User: The target is a bacterial YopX protein domain-containing protein: MNTIQYIKDWISNKESFSFFLPDGPQGRPFDKQYLIDGVIENQNGVTIKMSGGIEFEFEGEVQYRDEFCNLIVNGFSVLRYKVNGVVNSEYLEGEFCLNGF

The starting nanobody, numbered sequentially along its chain, is: EVQLQASGGGLVQPGGSLRLSCAASGIKFIDNENSWYRQAPGKQREVVATINIFGLTAYQDSVEGRFTISRDMAKNTVYLQMNSLKPEDTAVYFCNALEFDGRFYYYWGQGTQVTVSS

Modelled complex:
Amino acid sequence: MNTIQYIKDWISNKESFSFFLPDGPQGRPFDKQYLIDGVIENQNGVTIKMSGGIEFEFEGEVQYRDEFCNLIVNGFSVLRYKVNGVVNSEYLEGEFCLNGF
Amino acid sequence: EVQLQASGGGLVQPGGSLRLSCAASGIKFIDNENSWYRQAPGKQREVVATINIFGLTAYQDSVEGRFTISRDMAKNTVYLQMNSLKPEDTAVYFCNALEFDGRFYYYWGQGTQVTVSS
């Protein structure tokens, strides 16, 4: 099973999500629960679409670590946090965490 | 300094119940995700139950329907109610807190032994 398919399967087993960006507390800690509308593969990476106009665009070959309710994603060359189509922040390294229940 | 201490273990017969407690100092559980883990002799530590800051819970398949994780914010304590215990539940049980402050950081408590045996 490739990395993107694992991420899709992990998400499909959950109903409610939060996230943490690589810069920690400034990166939207547990303030709200979201739905995930989709995971889209493209030529250069993967995009996770959440409710509330939130998107995470990953470029490069992402890796993951499954810690039960926390899926850690790293290895990306770029992560873009987008809100309503606007890039809010951009990360060239570090760890993204998807928290799901 | 952050300290977590699990307690409430003991010897119980199959079908019995126990309630584990994990008290914390140095952190407030309301701001943390909390989990119970267990480790049987010769096996890797495995997650049993998790509760997030909003009170959502998740359970390992083998314990779902039998175990309940909860928190008492006034006492800064997380609990694991274990019902319908089986010999396979025999393990040392640990609590942890996951802090999302700058990095993902886990605080681990010392464990408490649960033994299920006739």

Expert: All structures and all shifts in binding discussed here come from computation, and none has been checked by experiment.

User: What does Phe100→Trp do in the nanobody's CDR3?

Expert: It gives a better predicted binder, which becomes the working design. Phe100 rests against the target's Phe20 and Phe30. Tryptophan keeps Phe20, trades Phe30 for Leu21, Gly24, Glu95 and Cys97, and hydrogen-bonds to the Leu21 backbone, while its own backbone bonds to that of Gly27. The larger ring, with a donor that phenylalanine lacks, probably outweighs the packing CDR2 loses at the target's Phe30.

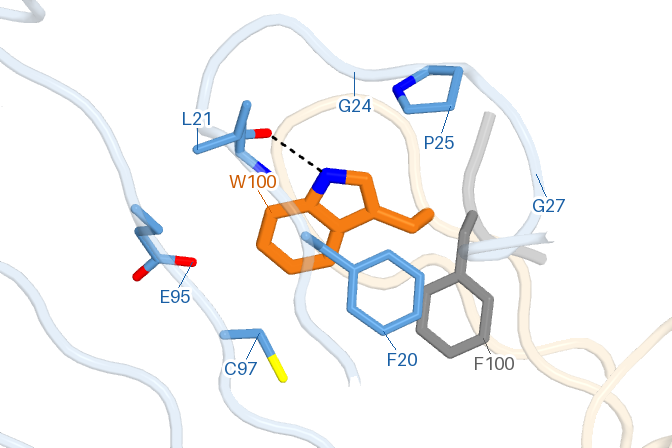
Phe100→Trp is shown with the old side chain gray, the new one orange and target residues blue, including Phe20, Leu21, Glu95 and Cys97. Dashes in these pictures mark polar contacts in a single prediction; the description keeps to bonds found in a majority of the models.

User: And Tyr59→His, in CDR2?

Expert: Predicted binding is about the same, so Tyr59 stays. Either ring only grazes the target's Phe68, leaving little to gain or lose. The nanobody's Ile53 slips off the target's Arg28 without evident cost.

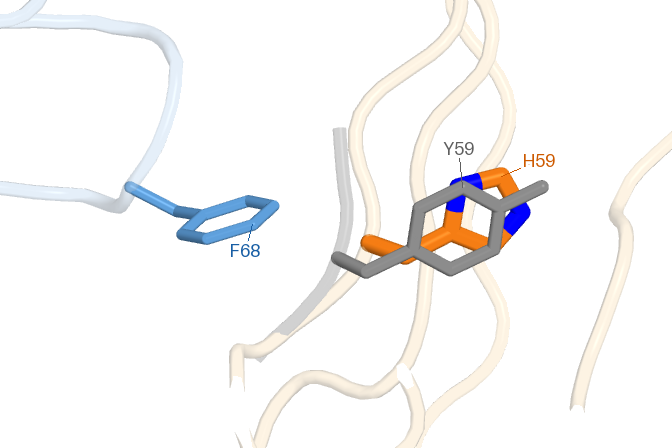
Tyr59→His is shown beside the target's Phe68.

User: What about Asn32→His, in CDR1?

Expert: This mutant is a better predicted binder and is carried forward. Asn32 just brushes the target's Arg28, and histidine makes no lasting contact. Elsewhere, the nanobody's Phe104 gains the target's Glu67 and leaves Phe20, Tyr106 loses its hydrogen bond to Glu67, and Ile53 leaves Arg28. These contacts don't explain the gain, which may be indirect.

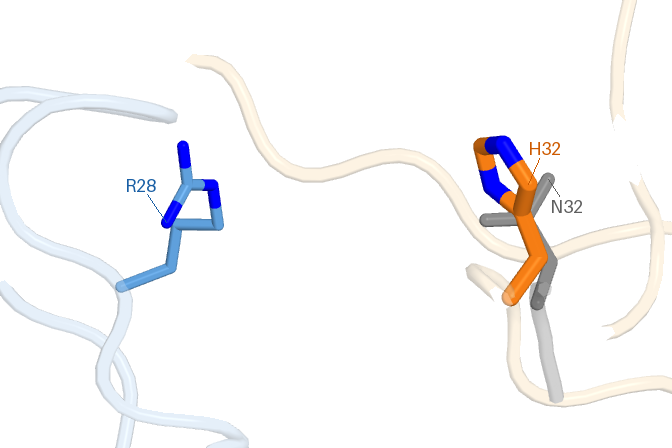
Asn32→His is shown with the target's Arg28.

User: How does Phe29→Leu + Leu98→Phe + Asp101→Leu fare?

Expert: Together they make a better predicted binder, and all three enter the working design. Nanobody positions 29, in CDR1, and 101, in CDR3, have no stable target contact before or after. In CDR3, Leu98 only skims the target's Phe20 and Asn70, whereas phenylalanine settles against Phe20. That aromatic pairing is a plausible contributor, but this mutant alone cannot assign the credit.

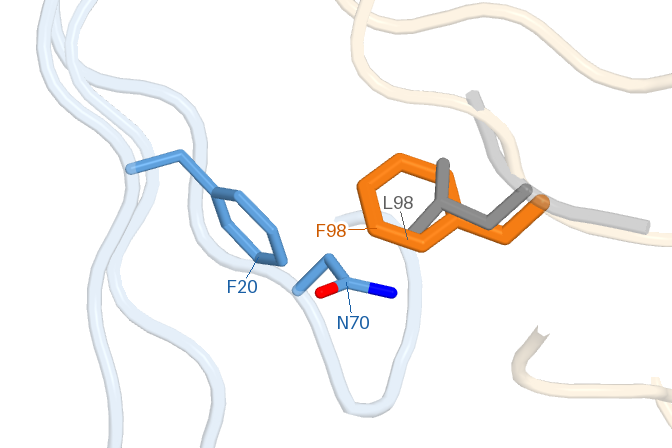
Leu98→Phe is shown with the target's Phe20 and Asn70.

User: What happens with Phe104→Ala, in CDR3?

Expert: The result is a better predicted binder, so Ala104 is kept. Phe104 lies against the target's Glu67, Asn70 and Ile72, while alanine hardly reaches Glu67, Ile72 and Glu95. With the ring gone, the nanobody's Phe98 meets Asn70 and Tyr106 regains its hydrogen bond to Glu67. The bulky side chain may have been keeping its neighbors from better positions on this partly polar patch.

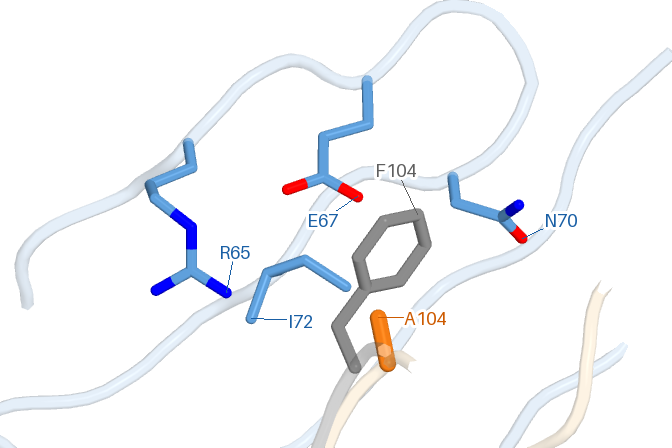
Phe104→Ala is shown with the target's Arg65, Glu67, Asn70 and Ile72.

User: Does Glu33→Gln, in CDR1, change anything?

Expert: It is neither a better nor a poorer predicted binder, and Glu33 stays. Glutamate hydrogen-bonds to the target's Asn70 and Asn99 and leans on its Phe101. Glutamine keeps Asn99 and Phe101, while the nanobody's Tyr106 takes over the bond to Asn70 and Trp100 adds packing with Leu21. The negative charge seems dispensable when a similarly long polar group replaces it.

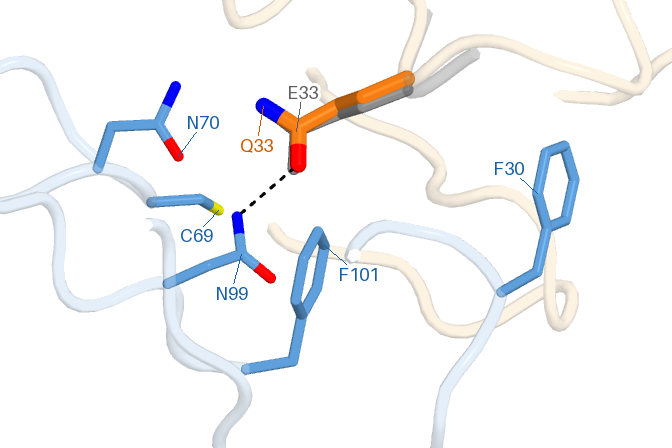
Glu33→Gln is shown with target residues including Asn70, Asn99 and Phe101.

User: What about Tyr59→Phe?

Expert: The prediction hardly moves, and the mutation is not kept. With or without its hydroxyl, the ring makes only glancing contact with the target's Phe68.

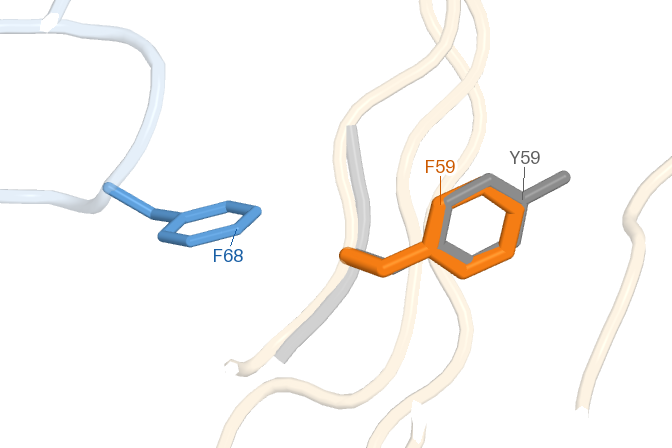
Tyr59→Phe is shown next to the target's Phe68.

User: And Trp100→Val?

Expert: That is a much poorer predicted binder, so Trp100 remains. In the working design, tryptophan lies against the target's Phe20, Glu95, Phe96 and Cys97 and hydrogen-bonds to the Leu21 backbone. The valine mutant has no reliable modelled placement, so its contacts are unknown. A short, branched side chain presumably cannot span that surface, and it has no donor for the bond.

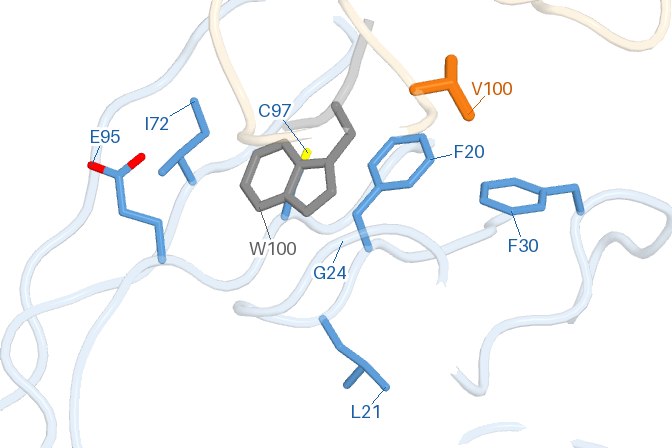
Trp100→Val is shown with target residues including Phe20, Leu21, Glu95 and Cys97.

User: What does Arg103→Asn do in CDR3?

Expert: It leaves an equally good predicted binder, and the working design is unchanged. Arginine and asparagine both sit at the fringe of the target's Glu95. Opposite charges might suggest a salt bridge for arginine, but the model shows only slight contact.

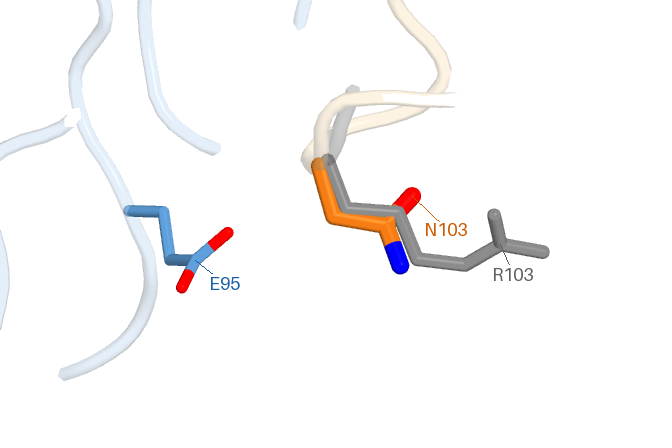
Arg103→Asn is shown beside the target's Glu95.

User: How about Asn52→Gly + Phe54→Trp + Phe98→Tyr?

Expert: A far poorer predicted binder results, and the set is dropped. Beforehand, CDR2's Asn52 meets the target's Phe101, Phe54 meets Phe30 and Gln33, and CDR3's Phe98 meets Phe20 and Asn70. Afterwards the complex cannot be modelled with confidence. Glycine removes a side chain and may loosen the loop, while the other mutations add bulk at occupied sites, but none can be singled out.

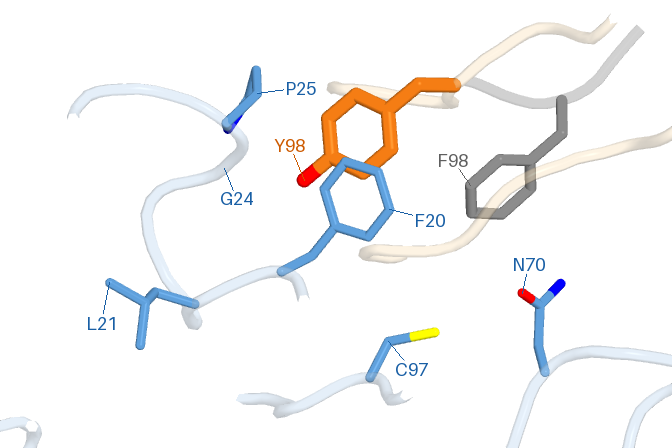
Phe98→Tyr is shown with target residues including Phe20, Asn70 and Cys97.

User: What comes of Thr50→Ile + Ile53→Asn + Trp100→Ile?

Expert: This is also a much poorer predicted binder, and it is set aside. In the working design, CDR2's Thr50 contacts the target's Phe68, Cys69 and Phe101, and Ile53 contacts Phe30. No trustworthy bound arrangement emerges for the mutant. Given the valine result, losing Trp100's ring and hydrogen bond could be enough, although the CDR2 mutations may contribute.

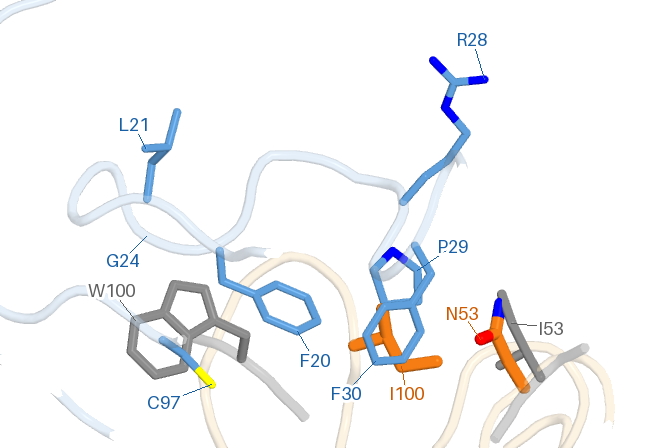
Trp100→Ile and Ile53→Asn are overlaid on the earlier design's pose, with target residues including Phe20, Leu21 and Phe30.

User: And Tyr59→Asn?

Expert: It is a comparable predicted binder, so tyrosine is retained. Asparagine brushes the target's Phe68 as lightly as the rings do, suggesting that this peripheral position needs no aromatic group.

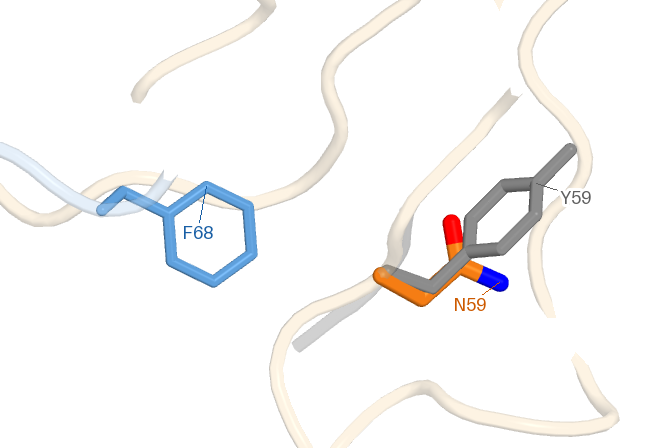
Tyr59→Asn is shown with the target's Phe68.

User: What is the effect of Thr50→Tyr + Tyr59→Trp + Gly102→Asn?

Expert: The combination is a far poorer predicted binder and is not adopted. Tyr50 keeps threonine's contacts and adds a hydrogen bond to the target's Asn99, while Trp59 still only grazes Phe68. In CDR3, Gly102 skims the target's Pro22, Gly24, Pro25 and Glu95, and asparagine swaps Pro25 for Gly94.

The nanobody's Arg103 and Ala104 draw closer to the target, but Glu33 loses the target's Phe101, Phe54 loses Gln33, and Tyr106 loses its bond to Glu67. The new contacts may come at the expense of the overall fit, though the responsible mutation is unclear.

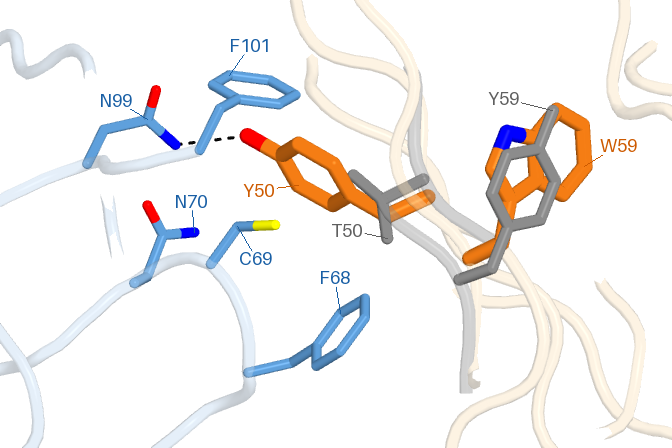
Thr50→Tyr and Tyr59→Trp are shown with the target's Phe68, Cys69, Asn70, Asn99 and Phe101.

User: What about Thr50→Trp alone?

Expert: Predicted binding stays roughly level, and Thr50 is kept. Tryptophan retains the target's Phe68, Cys69 and Phe101 and also reaches Asn70, whose hydrogen bond passes from the nanobody's Glu33 to Tyr106. There is apparently room for a large ring, so bulk at position 50 is unlikely to explain the previous mutant by itself.

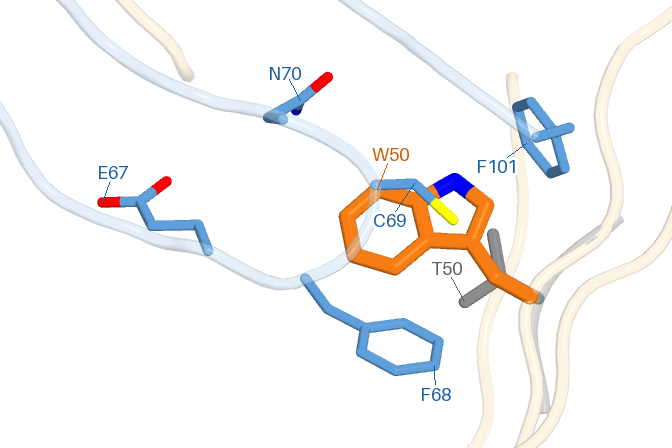
Thr50→Trp is shown with the target's Glu67, Phe68, Cys69, Asn70 and Phe101.

User: What if position 98 is reverted, with Phe98→Leu?

Expert: The reversion makes a poorer predicted binder, so Phe98 stays. Phenylalanine presses against the target's Phe20 and Asn70, whereas leucine only grazes Asn70. The nanobody's Glu33 also loses contact with the target's Phe101. This isolates one mutation from the earlier trio and supports the idea that the ring's reach toward Phe20 matters.

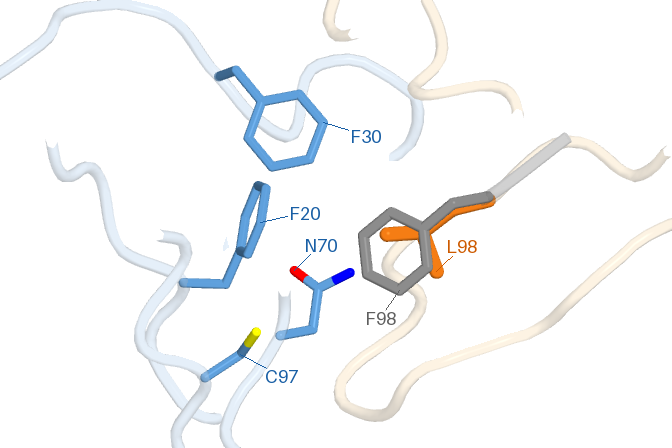
Phe98→Leu is shown with the target's Phe20, Phe30, Asn70 and Cys97.

User: And Glu33→Pro?

Expert: Proline yields a poorer predicted binder and is rejected. It makes no lasting target contact, giving up glutamate's hydrogen bonds to the target's Asn70 and Asn99 and its packing with Phe101. The nanobody's Tyr106 picks up Asn70, as it does in the glutamine mutant. The comparison points to Asn99 and Phe101 as the important losses, although proline may also distort the backbone.

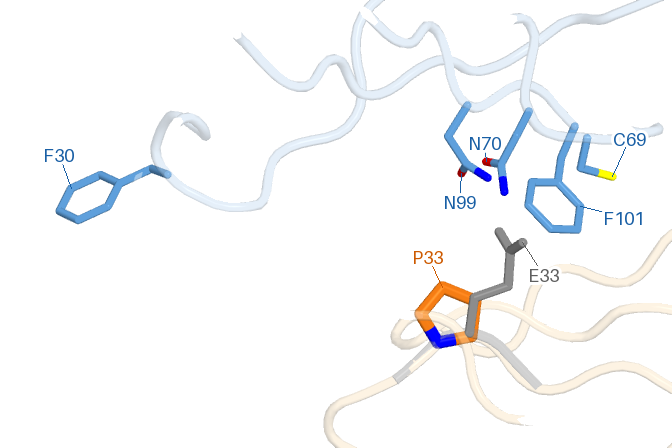
Glu33→Pro is shown with target residues including Asn70, Asn99 and Phe101.

User: How does Ala58→Ile, in CDR2, turn out?

Expert: It is a poorer predicted binder, and alanine remains. Both residues contact the target's Phe68 and Phe101, and isoleucine additionally reaches Lys14. The contacts show no loss that explains the result, but a branched side chain may crowd a spot that a methyl group already fills.

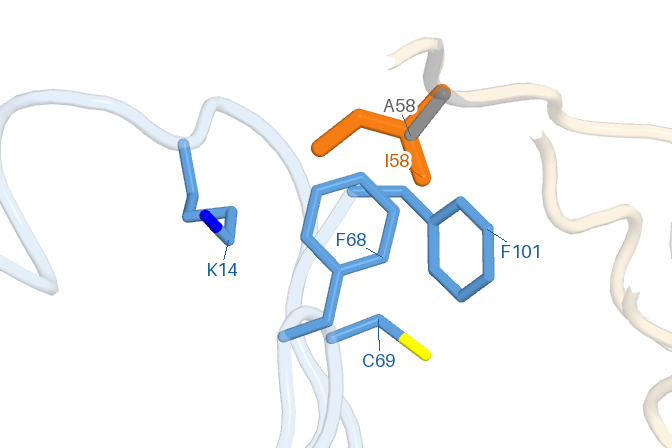
Ala58→Ile is shown with the target's Lys14, Phe68, Cys69 and Phe101.

User: What about Phe54→Trp + Thr57→Ser + Gly102→Leu?

Expert: This mutant is a poorer predicted binder, leaving the working design as it is. Trp54 keeps the target's Gln33 but exchanges Phe30 for Asp31. Position 57, in CDR2, only skims the target's Phe101 either way. Leu102 lies against Asp23, replacing glycine's light contacts nearby. Both enlarged hydrophobic side chains thus meet acidic target residues, a plausible mismatch, but their effects cannot be separated.

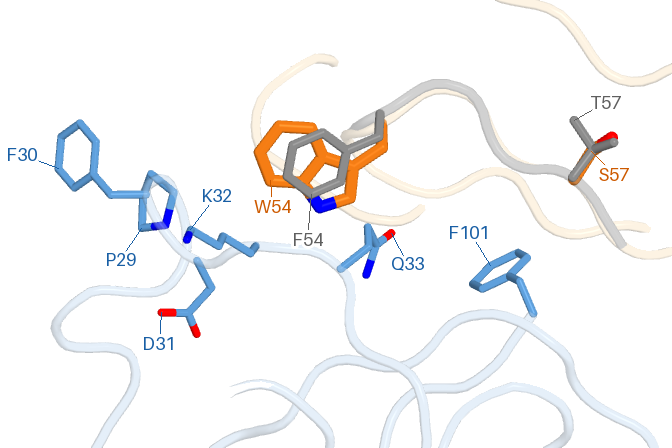
Phe54→Trp and Thr57→Ser are shown with target residues including Phe30, Asp31, Gln33 and Phe101.

User: Which design comes out best overall?

Expert: The working design, with Phe29→Leu + Asn32→His + Leu98→Phe + Phe100→Trp + Asp101→Leu + Phe104→Ala. It is a far better predicted binder than the starting nanobody, though its interface is modelled with only moderate confidence.

Its sequence is: EVQLQASGGGLVQPGGSLRLSCAASGIKLIDHENSWYRQAPGKQREVVATINIFGLTAYQDSVEGRFTISRDMAKNTVYLQMNSLKPEDTAVYFCNAFEWLGRAYYYWGQGTQVTVSS

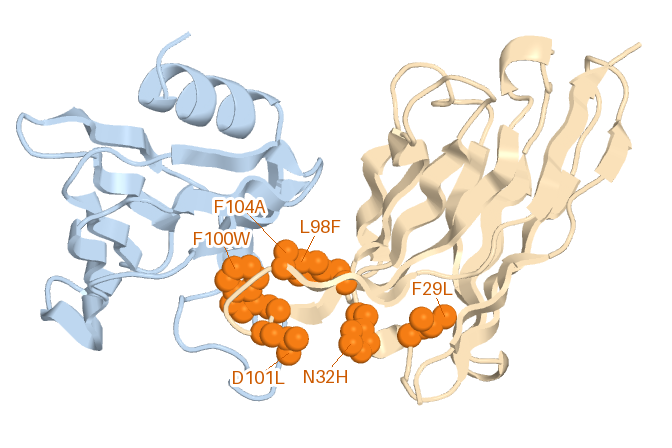
The final complex is shown with the target pale blue, the nanobody pale orange and side chains that differ from the start as orange spheres.

User: So what does this target want from a binder?

Expert: The predictions favor aromatic side chains from CDR3 around the target's Phe20. Trp100 covers the surface extending to Cys97 and bonds to the Leu21 backbone, with Phe98 alongside. A small residue at 104 appears to leave room for Phe98 and for Tyr106's bond to the target's Glu67. Position 33 suits a long polar side chain, glutamate or glutamine, that reaches the target's Asn99. His32 is favored too, for reasons the contacts don't reveal.

The nanobody's framework Val47 and CDR2's Thr50, Asn52, Leu56 and Ala58 cover the target's Phe68 and Phe101 patch, while Ile53 and Phe54 meet Phe30. Position 58 prefers alanine to isoleucine, whereas 50 accepts tryptophan, and 59 and 103 tolerate substitution without gain.

The predictions disfavor small aliphatic residues at 100, leucine at 98, proline at 33 and phenylalanine at 104. Tryptophan at 54 and replacements for Gly102 call for caution, though they appear only in combined mutants. Extra contacts alone do not make a better predicted binder: they seem to help when they suit the target's local shape and chemistry and leave the surrounding fit intact.